Mutations in a helical minibinder against a bacterial cyanovirin-N domain-containing protein

The site on this cyanovirin-N domain-containing protein posed a problem of mixed chemistry. Its strands and loops placed valine, leucine, isoleucine and proline beside lysine and glutamate, so a binder had to cover nonpolar surface while accommodating nearby charges.

Target: MDSYLREQGTSDSDNGSSSGQNLTLICYGEGRKPTVANRYGYEWNDRRHRYEASNRVELTTGDFDSEVQVEIRGSQGKIHLTGKLIPPIHSGGDNGWWPLYDLQVSPDRITGKYRMNELNKPRVNIDRRSGRIAIDGIEKFRGECNSGDWGGSRTRF

Starting binder: DELTARQLLDLMARAREEIEREPGLSEETRRGVRELLRGLYQELRARYEAGEDEEELRRRYAERVATRLYAARQLVEEDRERRRRQ

Folding the sequences together gives this model.
């Protein structure tokens, strides 16, 4: 468990867009994560020859409100995660920030990935026209983003 | 950089061994972790030993294994937190 799940990816892949300005996106939405629930029932006990109460675990999903921030500076980016969007098995991170790799910034879309562990490397996809964000990993997030003032004209980003 | 089916099996086995060795973990927590991992481990191992295609096994099981390890770790962390509050 530990060797792969604690490993922080070191290689950064960027596609460099020197026209990428400082962008700060604040995104609000809903997260979803694996959750364990108790399942109560009765099971036959062969040794005691009777049905007995039981408490079993069941894997399910849980929903929660959350927010993320995305910061783009030149050819580099990072994402801020809070609370329940941070999985229990992770490495790296700097005060809630993880670097984005495989970052691609185009006029209508921002995509990238961040690495929590060897089996959890969420993909980020932001539609700049609609302002929608989707994060897909073991945890998931769906929301809408806004940016700060862009001079005198306000657009999505 | 994707894990093989054998590596996925090894990860689940190591998770199981870790909870067996952790002092102070409640029996309820140990049982929960074993329950989360047992079925998936047996299923993947059977297909792996039957010689099924490695790429298909990886694609079919990687996310399932990751999800179960995530959940198992949640149980352990909750147990640790309960013990600190005593």
């Amino acid at each position: 468990m530990d060797s792969y799940l604690r490993e922080q990816g070191t290689s950064d892949s960027d596609n460099g867009s020197s026209s990428g300005q400082n962008l700060t996106l604040i995104c609000y939405g809903e997260g979803r994560k694996p959750t364990v629930a108790n399942r109560y029932g009765y099971e036959w006990n062969d040794r005691r020859h009777r049905y007995e109460a039981s408490n079993r675990v069941e894997l399910t999903t849980g929903d929660f409100d959350s927010e993320v921030q995305v910061e783009i500076r030149g050819s580099q980016g990072k994402i801020h995660l809070t609370g329940k969007l941070i999985p229990p098995i992770h490495s790296g991170g700097d005060n809630g920030w993880w670097p984005l790799y495989d970052l691609q910034v185009s006029p209508d879309r921002i995509t990238g990935k961040y690495r929590m562990n060897e089996l959890n490397k969420p993909r980020v996809n932001i539609d700049r026209r609609s302002g929608r964000i989707a994060i897909d990993g073991i945890e998931k997030f769906r929301g809408e983003c806004n940016s700060g003032d862009w001079g005198g004209s306000r657009t999505r980003f | 950089d994707e894990l093989t089916a054998r590596q996925l099996l090894d990860l689940m086995a190591r998770a199981r061994e870790e909870i067996e060795r952790e002092p102070g973990l409640s029996e309820e927590t140990r049982r929960g972790v074993r329950e989360l991992l047992r079925g998936l481990y047996q299923e993947l191992r059977a297909r792996y030993e039957a010689g099924e295609d490695e790429e298909e096994l990886r694609r079919r099981y990687a996310e399932r294994v990751a999800t179960r390890l995530y959940a198992a770790r949640q149980l352990v962390e909750e147990d640790r937190e309960r013990r600190r509050r005593q």

All structures and binding outcomes reported here were computed, and none was measured.

In the starting model, binder helix 1 lay against target L119 and helix 2 against target V57. Helix 3 spanned the target's strand residues P34, V36 and L59 and its loop residues P87, P88, I89, I138 and E139. Each step mutated the reference, meaning the best design up to that point, and was compared with it.

Step 1. Predicted affinity for the A66D/Q74I variant stayed about the same, and the reference was kept. On helix 3, D66 retained alanine's packing against target L119 and I138, while I74 lost glutamine's hydrogen bond to the target P34 backbone. Binder E35 traded packing on target V57 for a salt bridge with R56, which may have compensated.

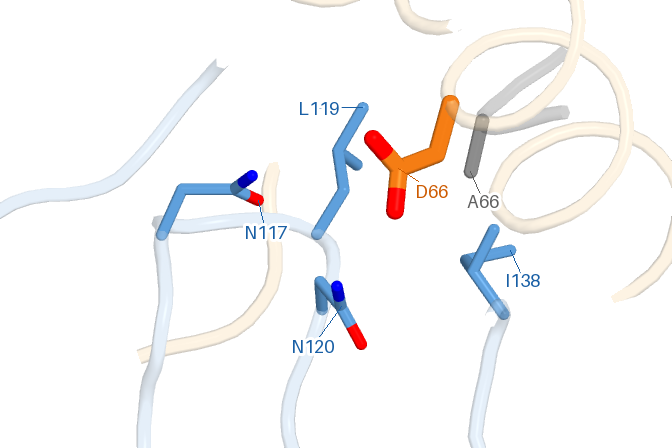
A66D near target L119 and I138, with the old side chain gray, the new one orange and target residues blue. The close-ups each come from a single predicted structure, whose polar contacts are dashed; only those that persist from model to model count as bonds in the text.

Step 2. T67S/L69P left the binder much weaker in prediction, with no reliable bound arrangement. T67 had rested against target P34 and L59, and L69 against target Y4 and L5. Proline probably disrupted helix 3, although the two mutations were not separated.

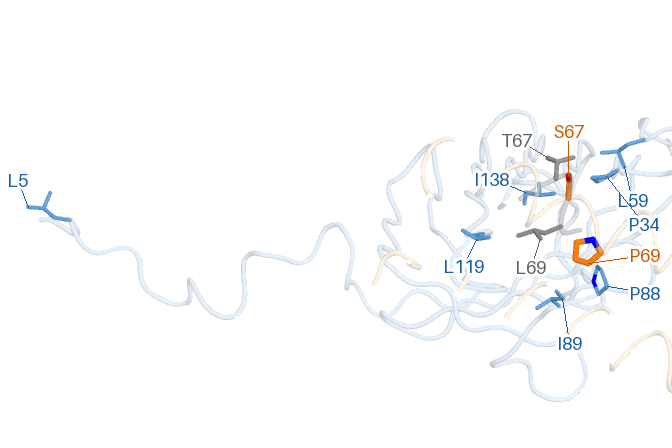
T67S/L69P with target L5, P34 and L59.

Step 3. In modelled binding, E18R/E63D was a step backward. On helix 1, R18 removed a like-charge pairing with target D2 but found no lasting partner. On helix 3, E63 had only grazed the target, whereas D63 formed a salt bridge with target K33 and touched P88. The binder also shifted position, so these apparently favorable local changes did not explain the loss.

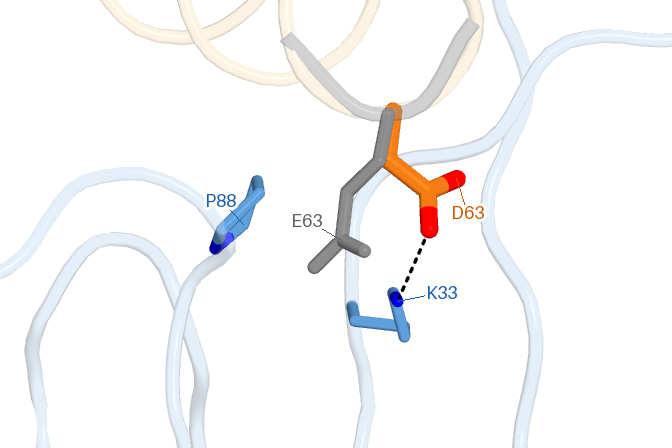
E63D near target K33 and P88, with the old binder overlaid on the new pose.

Step 4. Predicted affinity fell sharply with R31V/Y70L, and the binder could not be placed confidently. R31, on helix 2, had made no steady target contact. Y70, on helix 3, had packed against target P34, P87, P88, I138 and E139 and hydrogen-bonded to E139. Loss of its ring was the likelier cause, though not isolated.

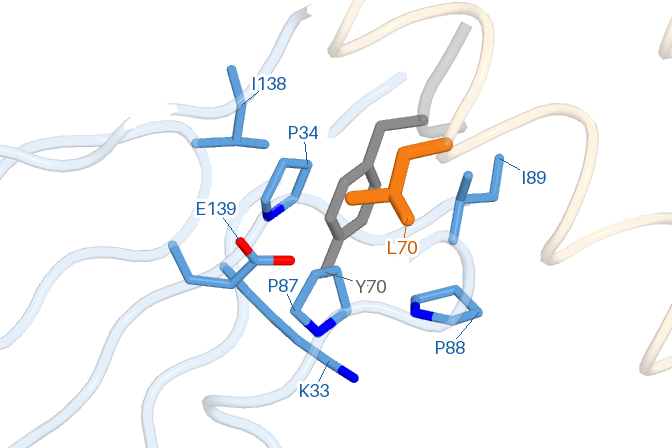
Y70L among target P34, P87, P88, I138 and E139.

Step 5. Y70F gave a weaker predicted binder. Phenylalanine kept the packing against the target's prolines and I138 and added K33, but lost both contact and hydrogen bond with E139. The ring thus appeared sufficient to occupy this patch, with the hydroxyl adding a useful polar interaction.

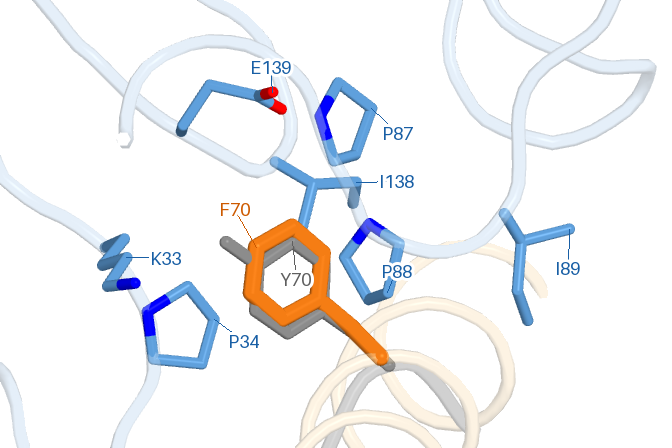
Y70F with target K33, P34, P88 and E139.

Step 6. For computed binding, Y70K/R73A was a large setback, yielding no dependable pose. Lysine might have paired with target E139, but it lacked a flat face to lay against prolines. Alanine was probably too short to replace R73's packing against target P88 and I89. Either change could have contributed.

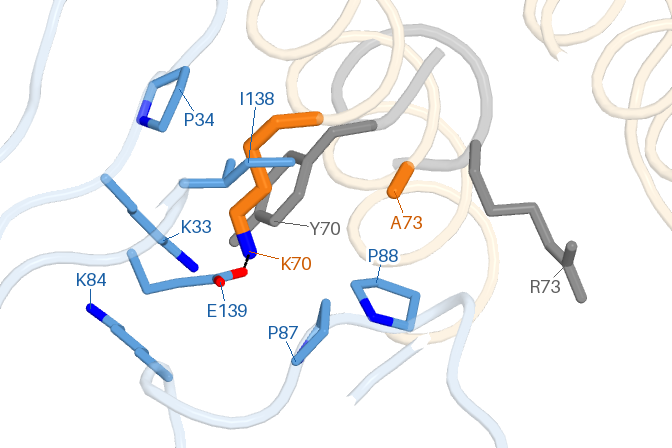
Y70K/R73A near target P87, P88 and E139.

Step 7. Predicted affinity rose with G32L, which became the reference. The helix 2 glycine had scarcely reached target V57, whereas leucine packed against it. The added nonpolar contact plausibly explained the gain, and replacing glycine may also have steadied the helix.

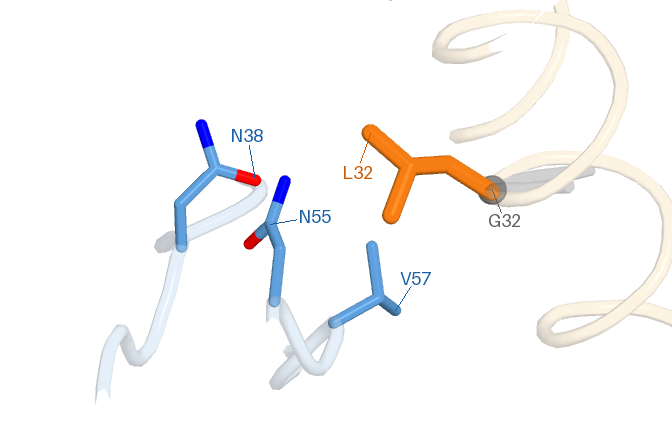
G32L beside target N38, N55 and V57.

Step 8. A71V left the binder weaker in the calculations. The helix 3 alanine had lightly touched target V36 and L59, but valine met target I138 in an altered pose. This suggested that a branched side chain did not fit the original arrangement.

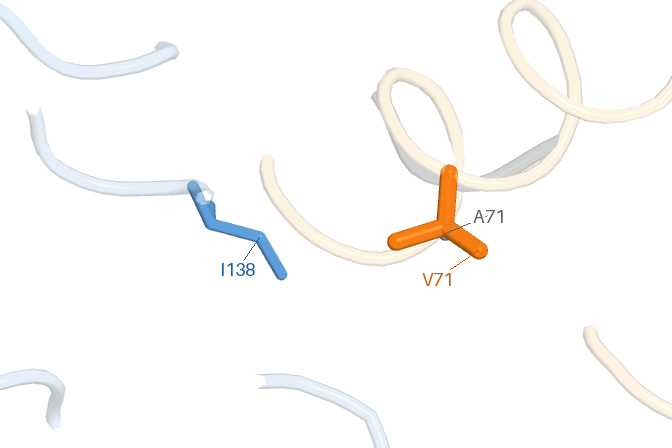
A71V and target I138, with the old binder overlaid on the new pose.

Step 9. R73E/L75F was a loss in expected binding. On helix 3, E73 still packed against target P88 and I89, and F75 extended leucine's contact with target V36 to V57. The contacts did not account for the decline, which could not be assigned to the charge reversal or the added bulk.

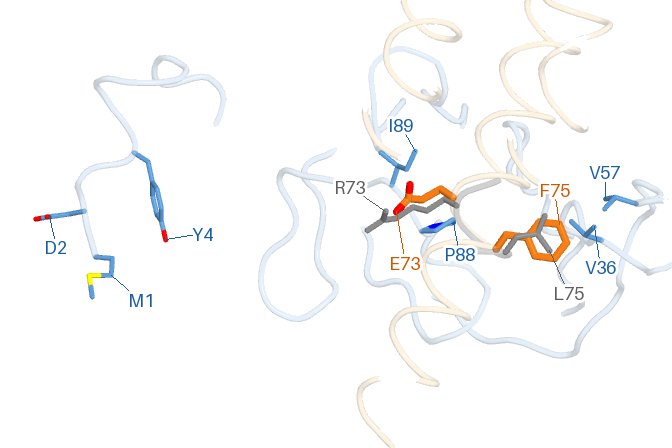
R73E/L75F with target V36, V57, P88 and I89.

Step 10. Computed affinity dropped steeply for L8F/V65G. F8, on helix 1, met target L119 as leucine had, while G65 gave up valine's marginal contact with that residue. So small an interface change explained little, but glycine may have destabilized helix 3 or phenylalanine crowded its neighbors.

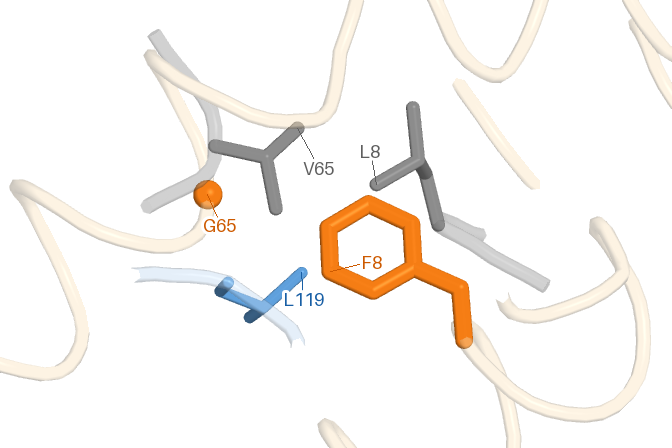
L8F/V65G near target L119.

Step 11. L36M/A71W produced a far weaker predicted binder. On helix 2, M36 kept target L59 but lost V57. W71 reached target P34, V36, L59 and T60 and hydrogen-bonded to the T60 backbone. Binder Q74 gained contact with target V36, while binder R68 lost L59. As in step 8, enlarging position 71 may have disturbed the fit, although L36M could share responsibility.

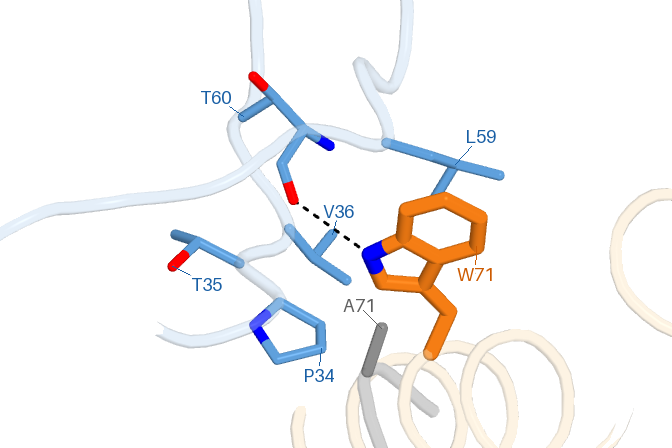
A71W among target P34, V36, L59 and T60.

Step 12. In predicted binding, L8R/A66E was a major step backward, and no convincing complex emerged. Both original residues had packed against target L119, and A66 also against I138. Because aspartate at 66 had been tolerated in step 1, charge there was an insufficient explanation. Loss of L8 or glutamate's greater length may have mattered.

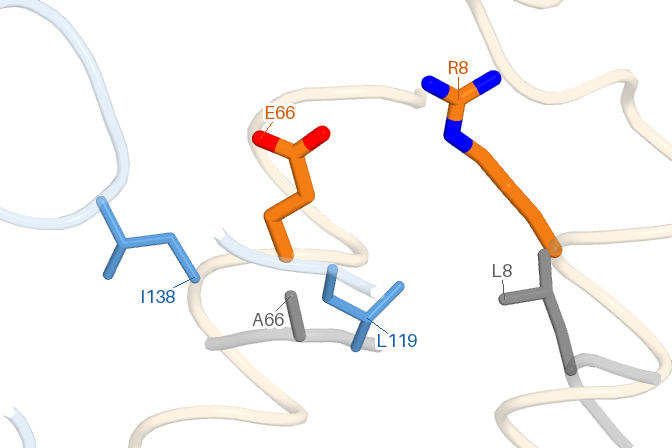
L8R/A66E near target L119 and I138.

Step 13. Predicted affinity was essentially unchanged by A66I, so the reference stood. Isoleucine met target L119 and I138, as alanine had. Binder E18, L32 and E63 gained contacts, while binder L11 lost target L119 and Y70 lost target P34 and its hydrogen bond to E139. These shifts may have cancelled out.

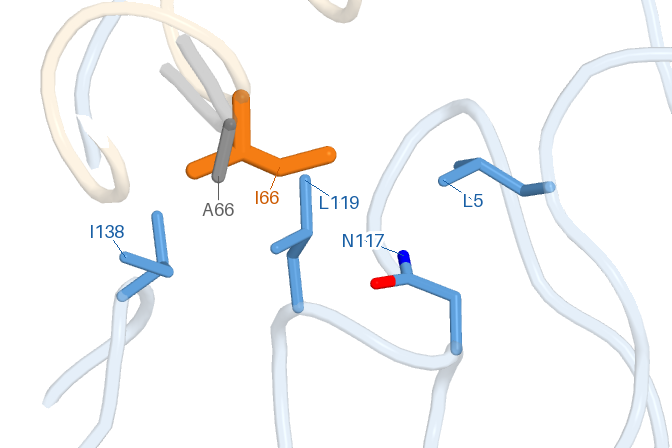
A66I beside target L119 and I138.

Step 14. T67S/Y70F left a much weaker binder in the model. S67 still touched target P34, F70 again exchanged target E139 for K33, and binder L36 gained target V36. The decline exceeded that for Y70F alone, hinting that threonine's methyl group helped, although the reference had changed since step 5.

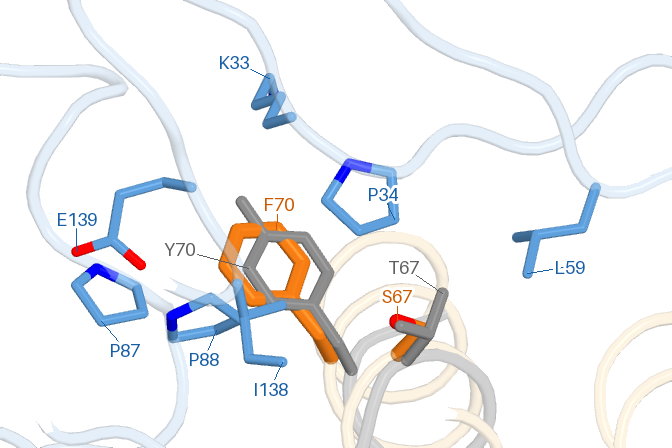
T67S/Y70F with target K33, P34, L59 and E139.

Step 15. E35R/L36G was a large loss in expected binding and gave no trustworthy pose. On helix 2, E35 had brushed target N55, R56 and V57, and L36 had covered V57 and L59. Glycine removed that nonpolar side chain and arginine introduced positive charge near R56, either of which could have been costly.

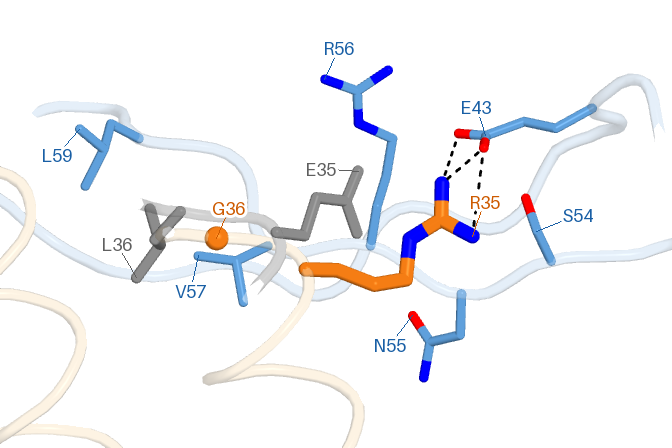
E35R/L36G near target R56, V57 and L59.

Step 16. Predicted affinity went up for L11V/T29V, which became the reference. On helix 1, the shorter V11 largely withdrew from target L119. On helix 2, neither T29 nor V29 made steady target contact. Binder Y70 gained packing against target K33, but the contacts did not clearly explain the improvement or identify the mutation responsible.

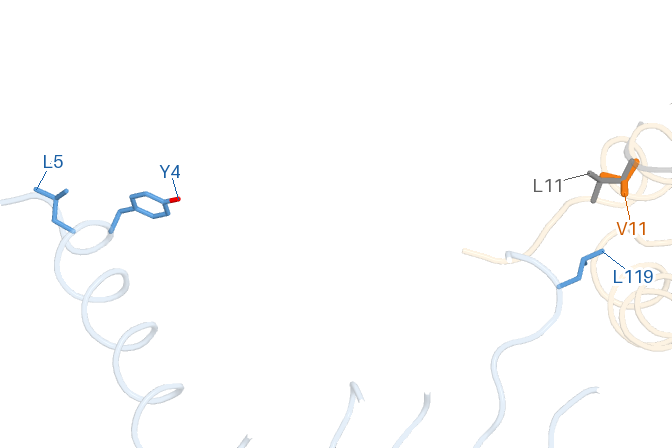
L11V with target Y4, L5 and L119.

The best design was therefore L11V/T29V/G32L. It had a confidently modelled interface and was predicted to bind far better than the starting design.

Final binder: DELTARQLLDVMARAREEIEREPGLSEEVRRLVRELLRGLYQELRARYEAGEDEEELRRRYAERVATRLYAARQLVEEDRERRRRQ

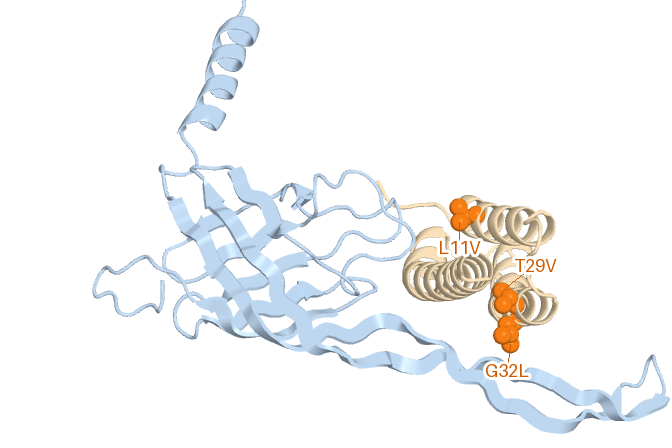
The final complex, with the target pale blue, the binder pale orange and side chains that differ from the start as orange spheres.

Overall, the predictions favored an aromatic residue at binder position 70, lying against target P34, P87, P88 and I138. Tyrosine outperformed phenylalanine, although its hydrogen bond to E139 was absent from the final model and so appeared not to be essential. They also favored leucine at binder position 32 against target V57, the only gain traced to a single mutation.

The rest of the favored interface placed binder L3 and L8 on target L119, L36 on V57, T67 and R68 on L59, R73 on P88 and I89, and L75 on V36. Binder E28, E35 and Q74 supplied hydrogen bonds along the target strands. These roles rested on modelled contacts and, in some cases, paired mutations. Binder position 66 tolerated alanine, isoleucine and, alongside Q74I, aspartate, whereas position 71 fared best as alanine.

The predictions argued against enlarging A71 or removing the ring at 70 and, on the evidence of paired mutations, against introducing proline or glycine into the helices. Extra contacts were no guarantee of better predicted binding, particularly when the binder changed position in making them.